# Design review of a minibinder against a Brevundimonas HxlR-type protein

The target was an HTH hxlR-type domain-containing protein from unclassified Brevundimonas.

Target sequence: MDTASHHHFHPVDRRVQAGECVVDAALDLIGGKWKGMIVYQLLSAESLRFNALKRHVGDITQRMLTKQLRELEDAGLVSRTVYAEVPPRVEYRLTQAGRGLAPVVAALRDWGETHLRLRATEDAT

Starting binder sequence: PSEEEELERVLDLVDDMYIALNEGIIEEEEAREQYLKLLERYMGSEEAEEIVEEVIKNKGLSEEELEKLREMAARIFERALERRR

This is the structural model for those sequences.
Amino acid sequence: MDTASHHHFHPVDRRVQAGECVVDAALDLIGGKWKGMIVYQLLSAESLRFNALKRHVGDITQRMLTKQLRELEDAGLVSRTVYAEVPPRVEYRLTQAGRGLAPVVAALRDWGETHLRLRATEDAT
Amino acid sequence: PSEEEELERVLDLVDDMYIALNEGIIEEEEAREQYLKLLERYMGSEEAEEIVEEVIKNKGLSEEELEKLREMAARIFERALERRR
Repeated sequence: MDTASHHHFHPVDRRVQAGECVVDAALDLIGGKWKGMIVYQLLSAESLRFNALKRHVGDITQRMLTKQLRELEDAGLVSRTVYAEVPPRVEYRLTQAGRGLAPVVAALRDWGETHLRLRATEDAT
Repeated sequence: PSEEEELERVLDLVDDMYIALNEGIIEEEEAREQYLKLLERYMGSEEAEEIVEEVIKNKGLSEEELEKLREMAARIFERALERRR
């Protein structure tokens, strides 16, 4: 959910309000090369610093991770938290909406194990 | 800690400092007081001060500038490592 402080309204919210299939909207929201792995890593470790997240995702550039996190924040799935300890510390975590993706990620993993890994093994036999 | 692990810690401090300054959570003098000593764990005082002052100089700019600050910090850290060899 976008806030009034964002300089543009997220297109997926408008499409759902206009009656588009929510499955299509959800896929557009979390699709792409990196967003699934970022969500997976943040589900696995309550919160992560930027550089730890970059390391866990692997093969992503700093610029691309910044872009992906910005888009996930705009989508309301990720939040950047500045802990006001001394000195302040910054971490990224899933919002409540982002945590709602846990069963989706699990289903994708389970489907992949069943339909992608097993097929590769059978072909090699 | 390995050199890669130390670099990661330095870059995390740059991220923390930049974002805290831009969100108004700390002021410039607090950044000097709180981050300089932590950076000094990984480099000499002159290098640590260079990083802190460059972040302060560039506060309020886009997150693209943070990418440049991280690259600058990595170069300064590498220079400090060469002095230890």

Every structure and outcome below was predicted by computation, and none was measured in an experiment.

Mutant 1. Following E8L/E67A, the complex showed impaired predicted binding relative to the starting design. Binder E8, on helix 1, had packed against target N51 and formed a salt bridge with R55. Leucine lay against N51 and K54 but could not pair with a charge. On helix 4, binder E67 had met target Q62 and paired with R63, whereas alanine only grazed T66. The lost charge pairs probably explained the decline, although their shares could not be separated.

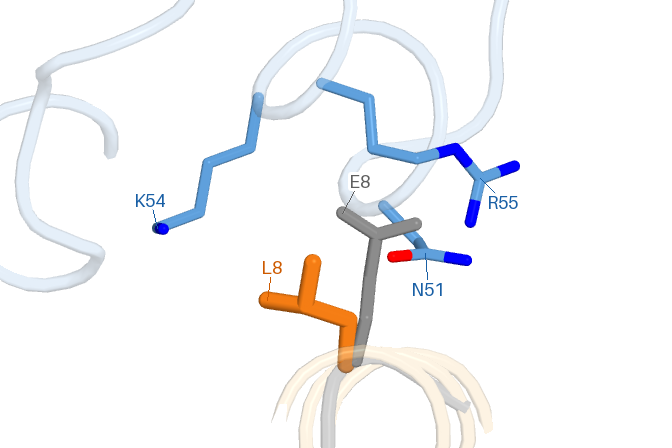
E8L near target N51, K54 and R55, with the old binder laid onto the new pose; in the close-ups, old side chains are gray, new ones orange and target residues blue. Dashes in these pictures mark polar contacts in a single prediction; the text goes by what most predictions agree on, which may be fewer bonds.

Mutant 2. The modelled interface after I19H was far less stable than that of the starting design, still the current lead. Binder I19, on helix 1, had rested against target strand residues R80 and V90, and the mutant could not be placed reliably on the target. A polar imidazole was plausibly a poor partner for valine and the hydrocarbon stem of arginine.

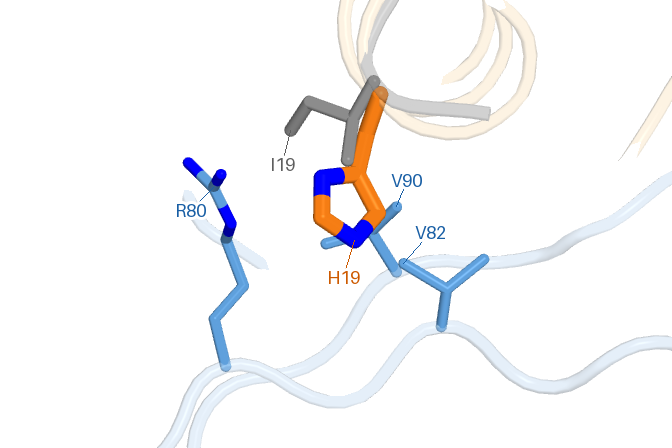
I19H laid onto the earlier design's pose, beside target R80, V82 and V90.

Mutant 3. Predicted binding strength for D12A/E63D was far lower than for the current lead. Binder D12, on helix 1, had formed a salt bridge with target R49 and a hydrogen bond with N51, while binder E63, on helix 4, had paired with target R70 and R80. Alanine removed the first carboxylate, and aspartate shortened the reach of the second. No dependable pose emerged to show which mattered.

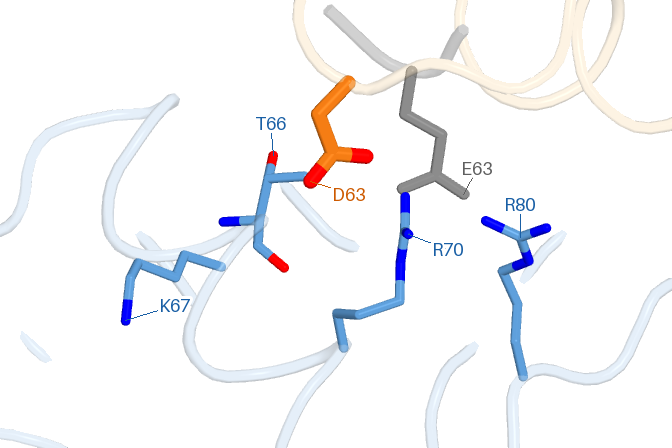
E63D laid onto the earlier design's pose, with target T66, K67, R70 and R80.

Mutant 4. E8V/Y35W sharply reduced the binder's predicted affinity and left its position on the target uncertain. Valine gave up the charge that binder E8 had offered to target R55. Binder Y35, on helix 2, had packed against the target's loop prolines P87 and P88 and donated a hydrogen bond to the P88 backbone. Tryptophan, bulkier and without that hydroxyl, may have fitted the loop poorly, but either change could have been responsible.

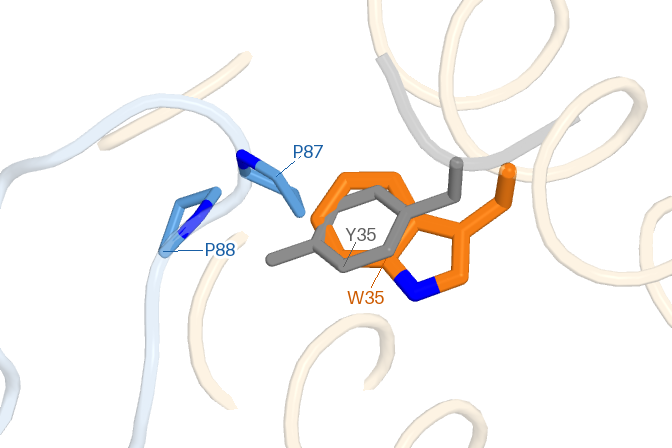
Y35W beside target P87 and P88.

Mutant 5. D12N/D15S was a large predicted regression from the current lead. Binder N12 still packed on target R49 and hydrogen bonded to N51, but the neutral amide lost the salt bridge. One turn along helix 1, binder D15 had only brushed target F50, N51 and V90, and serine made no lasting contact. A new backbone hydrogen bond between binder E8 and target N51 did not compensate. Charge appeared to matter along this helix, though neither change was tested alone.

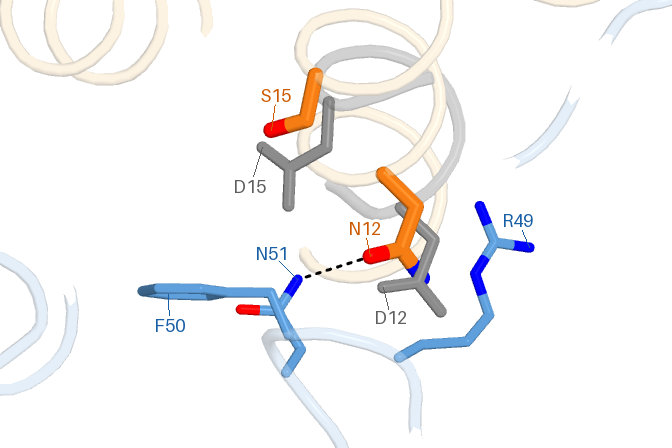
D12N and D15S with target R49, F50 and N51.

Mutant 6. Following D12Y/L38T, the complex showed severely impaired predicted binding, with no trustworthy arrangement of the two chains. Tyrosine put a large neutral ring where binder D12 had paired with target R49. On helix 2, threonine offered a shorter, more polar side chain where L38 had covered target P87. Every mutant so far lacking D12 had fared badly, which suggested a need for the acid, although each had carried a second change.

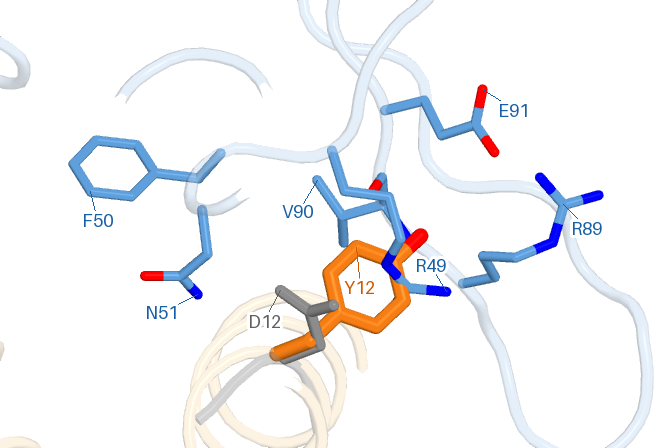
D12Y laid onto the earlier design's pose, near target R49, F50, N51, R89, V90 and E91.

Mutant 7. The modelled interface after R83E was more stable, and this mutant became the current lead. Binder position 83, near the end of helix 4, had no persistent contact with the target as either residue. The only contact gained was binder E63 packing against target T66, so the contacts explained little. A more negative binder may simply have suited this arginine-rich target surface.

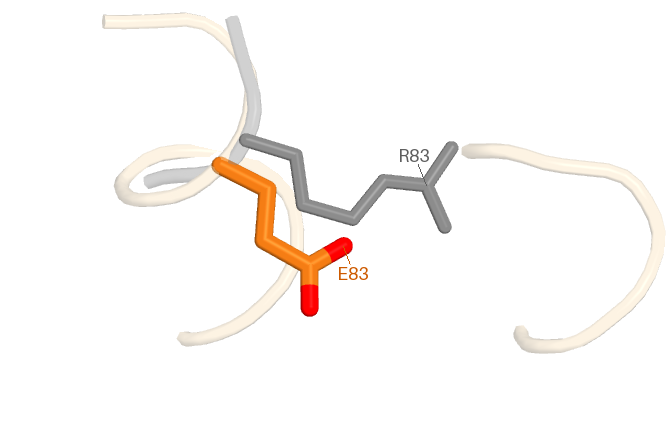
R83E, with no target residue close enough to be drawn.

Mutant 8. Predicted binding strength for I25L/R70S was lower than for the current lead. Binder I25, in the loop after helix 1, had touched target V82 and P88, but leucine kept only V82. On helix 4, serine preserved binder R70's hydrogen bond to target Q62 while losing its packing against F50 and Q62. Binder D16 and I26 also came away from target P88, and binder D12 lost its R49 salt bridge while moving closer to N51. Together the changes seemed to have loosened the fit beyond their own sites.

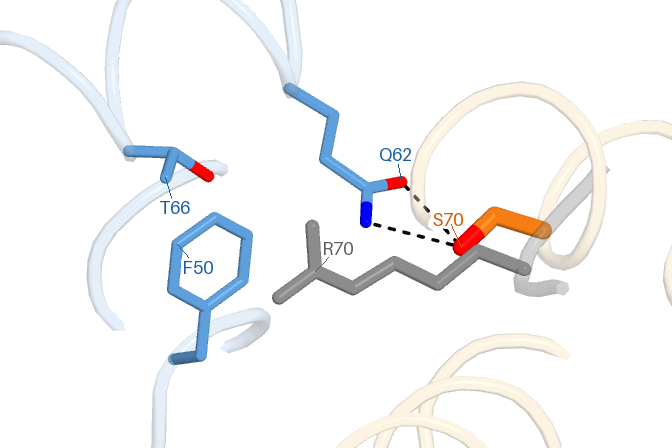
R70S with target F50, Q62 and T66.

Mutant 9. With D15I/Q34A, predicted affinity fell steeply and the binder had no well-defined pose. Isoleucine replaced the lightly contacting binder D15 with a branched hydrophobic group. Alanine removed most of the helix 2 side chain that had lain against target V86 and P87. Crowding at the first site and lost loop coverage at the second were both possible causes.

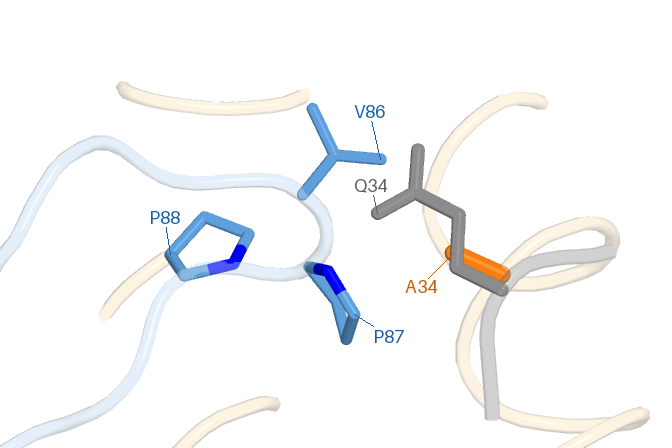
Q34A beside target V86, P87 and P88.

Mutant 10. E63D/E67D was a predicted improvement and became the current lead, retaining R83E. Binder E63 had packed on target T66 and paired with target R70; D63 instead paired with R80, though it sat near the like-charged target E73. Binder D67 kept a backbone hydrogen bond to target Q62 and traded its R63 contacts for packing and a hydrogen bond with T66. Binder E23 lost its salt bridge to R80. The shorter acids may have seated helix 4 better, but the contacts gave a mixed picture. E63D was evidently acceptable here, which pointed suspicion toward D12A in mutant 3.

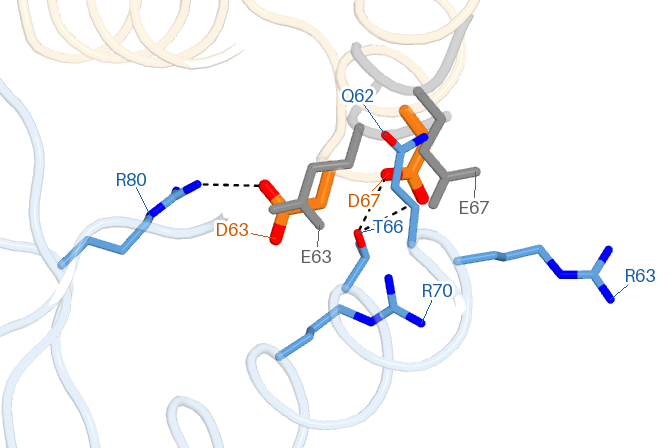
E67D and E63D with target Q62, R63, T66, R70 and R80.

Mutant 11. Following E8F/D16E, the complex showed greatly impaired predicted binding and could not be modelled with confidence. Phenylalanine removed binder E8's pairing with target R55. Binder D16, on helix 1, had formed a salt bridge with target R49, packed against P88 and R89, and accepted a hydrogen bond from the V90 backbone. Glutamate kept the charge, but its extra methylene may have upset that geometry. The accompanying E8F left this interpretation open.

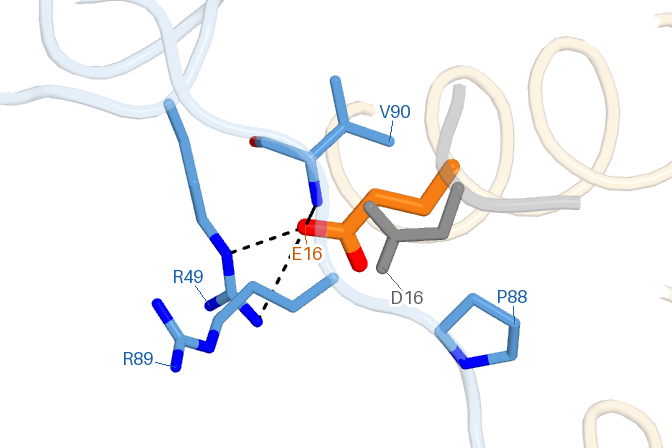
D16E with target R49, P88, R89 and V90.

Mutant 12. The modelled interface after D15Y was far less stable, despite new contacts. Where binder D15 had made only glancing contact, tyrosine packed against target F50, V90 and Y92 and hydrogen bonded to Y92. Binder E23 regained target R80, but D63 lost it, and binder D16 no longer packed on P88. The ring may have displaced its neighbours. Since mutants with serine and isoleucine here had also fared badly, loss of the negative charge was a plausible common factor.

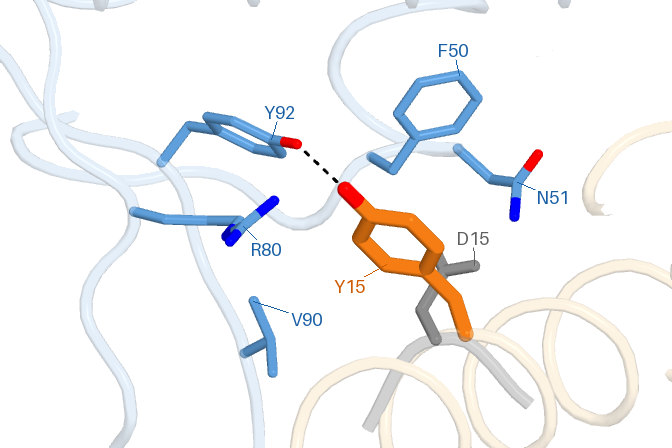
D15Y with target F50, N51, R80, V90 and Y92.

Mutant 13. Predicted binding strength for I25D/R70L was far below that of the current lead, and no reliable pose was found. Aspartate brought a charge to the binder loop position that had packed against nonpolar target V82 and P88, probably at a desolvation cost. Leucine could not reproduce binder R70's hydrogen bond, now made to target T66, and had less length to lay along F50 and Q62. Either change could have contributed.

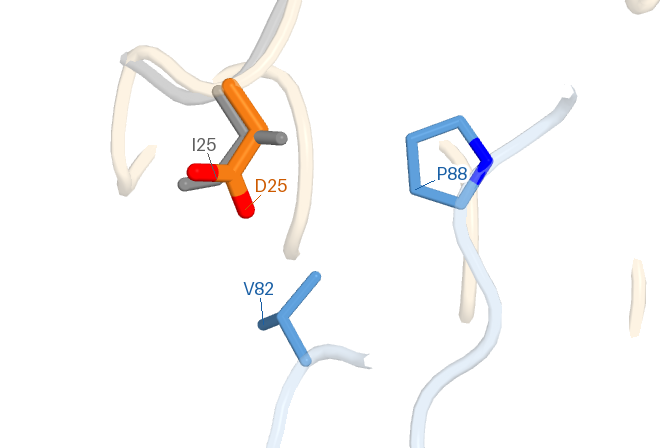
I25D laid onto the earlier design's pose, beside target V82 and P88.

Mutant 14. L13S/R70A lowered the binder's predicted affinity. Position 13, on helix 1, made no sustained target contact before or after. Binder A70 barely reached target Q62, giving up the arginine's packing on F50 and hydrogen bond to T66. Binder D67 lost its hydrogen bonds to target Q62 and T66, and binder D12 exchanged its R49 salt bridge for a hydrogen bond to the N51 backbone. The resemblance to mutant 8 suggested that binder R70 steadied the wider interface, although L13S might have affected the binder's own fold.

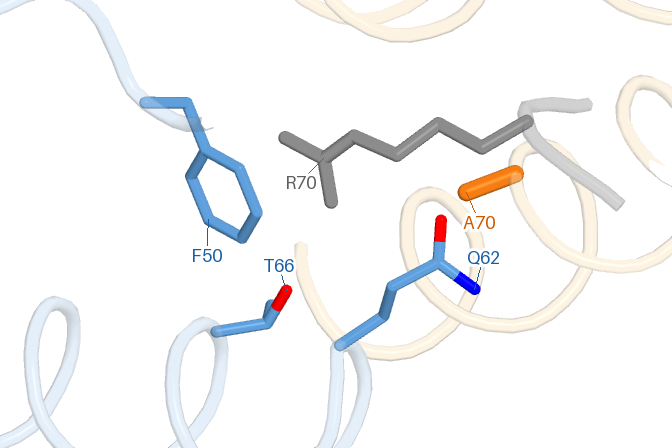
R70A with target F50, Q62 and T66.

Mutant 15. I19W/E71D was a predicted improvement on the current lead and replaced it. Binder W19 packed against target R80 and V90, as isoleucine had, but offered a broader hydrophobic face. On helix 4, E71 had scarcely reached target Q62, whereas D71 hydrogen bonded to it and formed a salt bridge with R63. Binder E23 recovered target R80 and packed on V82, and binder I25 reached A84. Binder D63 left R80 and the unfavorable neighbourhood of target E73. Both changes looked helpful, but neither could be credited alone.

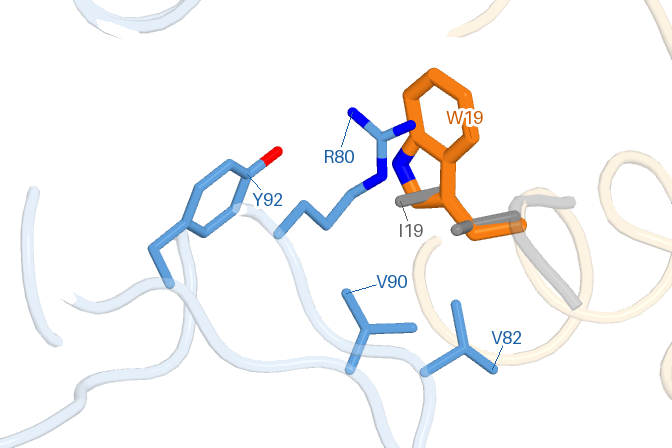
I19W with target R80, V82, V90 and Y92.

Mutant 16. Following D16L, the complex showed drastically impaired predicted binding, and the binder's placement became unreliable. Leucine could make neither binder D16's salt bridge to target R49 nor its hydrogen bond to the V90 backbone. This single change, read alongside the glutamate in mutant 11, suggested that the site needed both the charge and the short reach of aspartate.

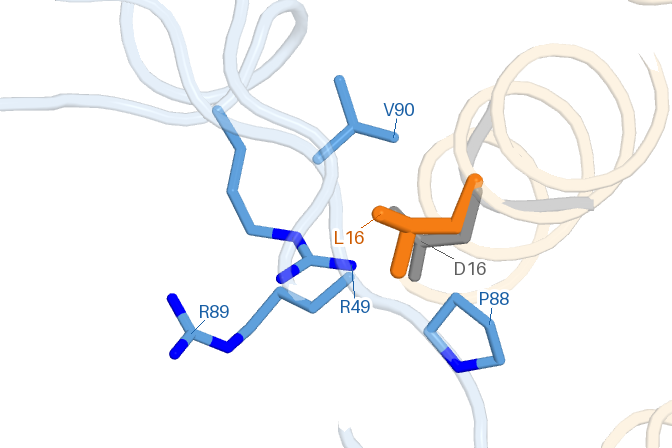
D16L laid onto the earlier design's pose, with target R49, P88, R89 and V90.

Mutant 17. The modelled interface after E8D/W19Q was less stable than that of the current lead. Binder D8 kept the packing on target N51 and the salt bridge to R55. Binder Q19 still touched target R80 and V90 and added a hydrogen bond to R80. With the contact partners preserved, reduced hydrophobic burial at position 19 was a reasonable explanation, consistent with the histidine result, though the shorter acid at position 8 may also have had a cost.

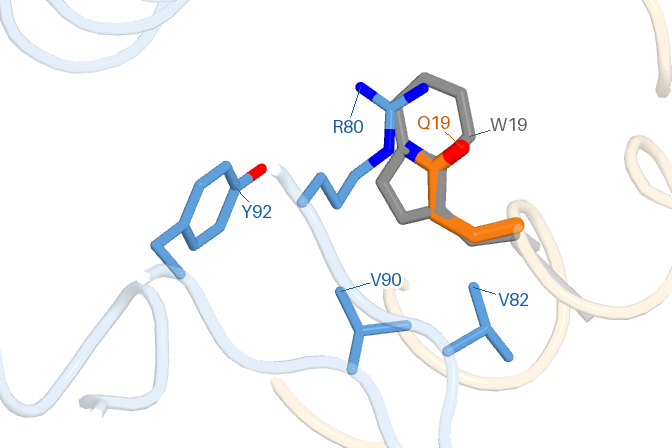
W19Q with target R80, V82, V90 and Y92.

The best design overall was mutant 15, which carried I19W/E63D/E67D/E71D/R83E. It had a confidently modelled interface and was predicted to bind far better than the starting design.

Final binder sequence: PSEEEELERVLDLVDDMYWALNEGIIEEEEAREQYLKLLERYMGSEEAEEIVEEVIKNKGLSDEELDKLRDMAARIFERALEERR

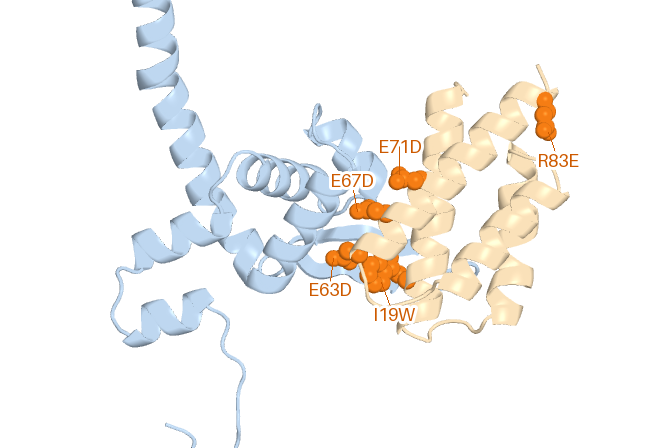
The whole final complex, with the target in pale blue, the binder in pale orange and side chains that differ from the start as orange spheres.

The predictions favored a binder that met this target's arginines with well-placed acids. On binder helix 1, these were E8 opposite target R55, D12 opposite R49 and N51, D16 between R49 and the V90 backbone, and E23 opposite R80. The evidence was clearest for D16, and D15 was also worth keeping despite its sparse contacts. On helix 4, the preferred set was binder D63, D67 and D71, facing target Q62, R63, T66 and R70, with binder R70 retained to lie along target F50 and Q62. Glutamate at binder position 83 helped without direct contact.

The target's strands and proline-rich loop called for close, largely nonpolar packing. The predictions favored a hydrophobic side chain at binder position 19 against target R80 and V90, with tryptophan in the best design. Binder A20, I25, I26, Q34, Y35 and L38 covered target V82, A84 and V86 to P88, although the changes tried in this group all came in pairs. The models argued against neutralizing the helix 1 acids, putting polar groups at binder positions 19 or 25, shortening binder R70, or adding bulk at position 15 merely to gain contacts.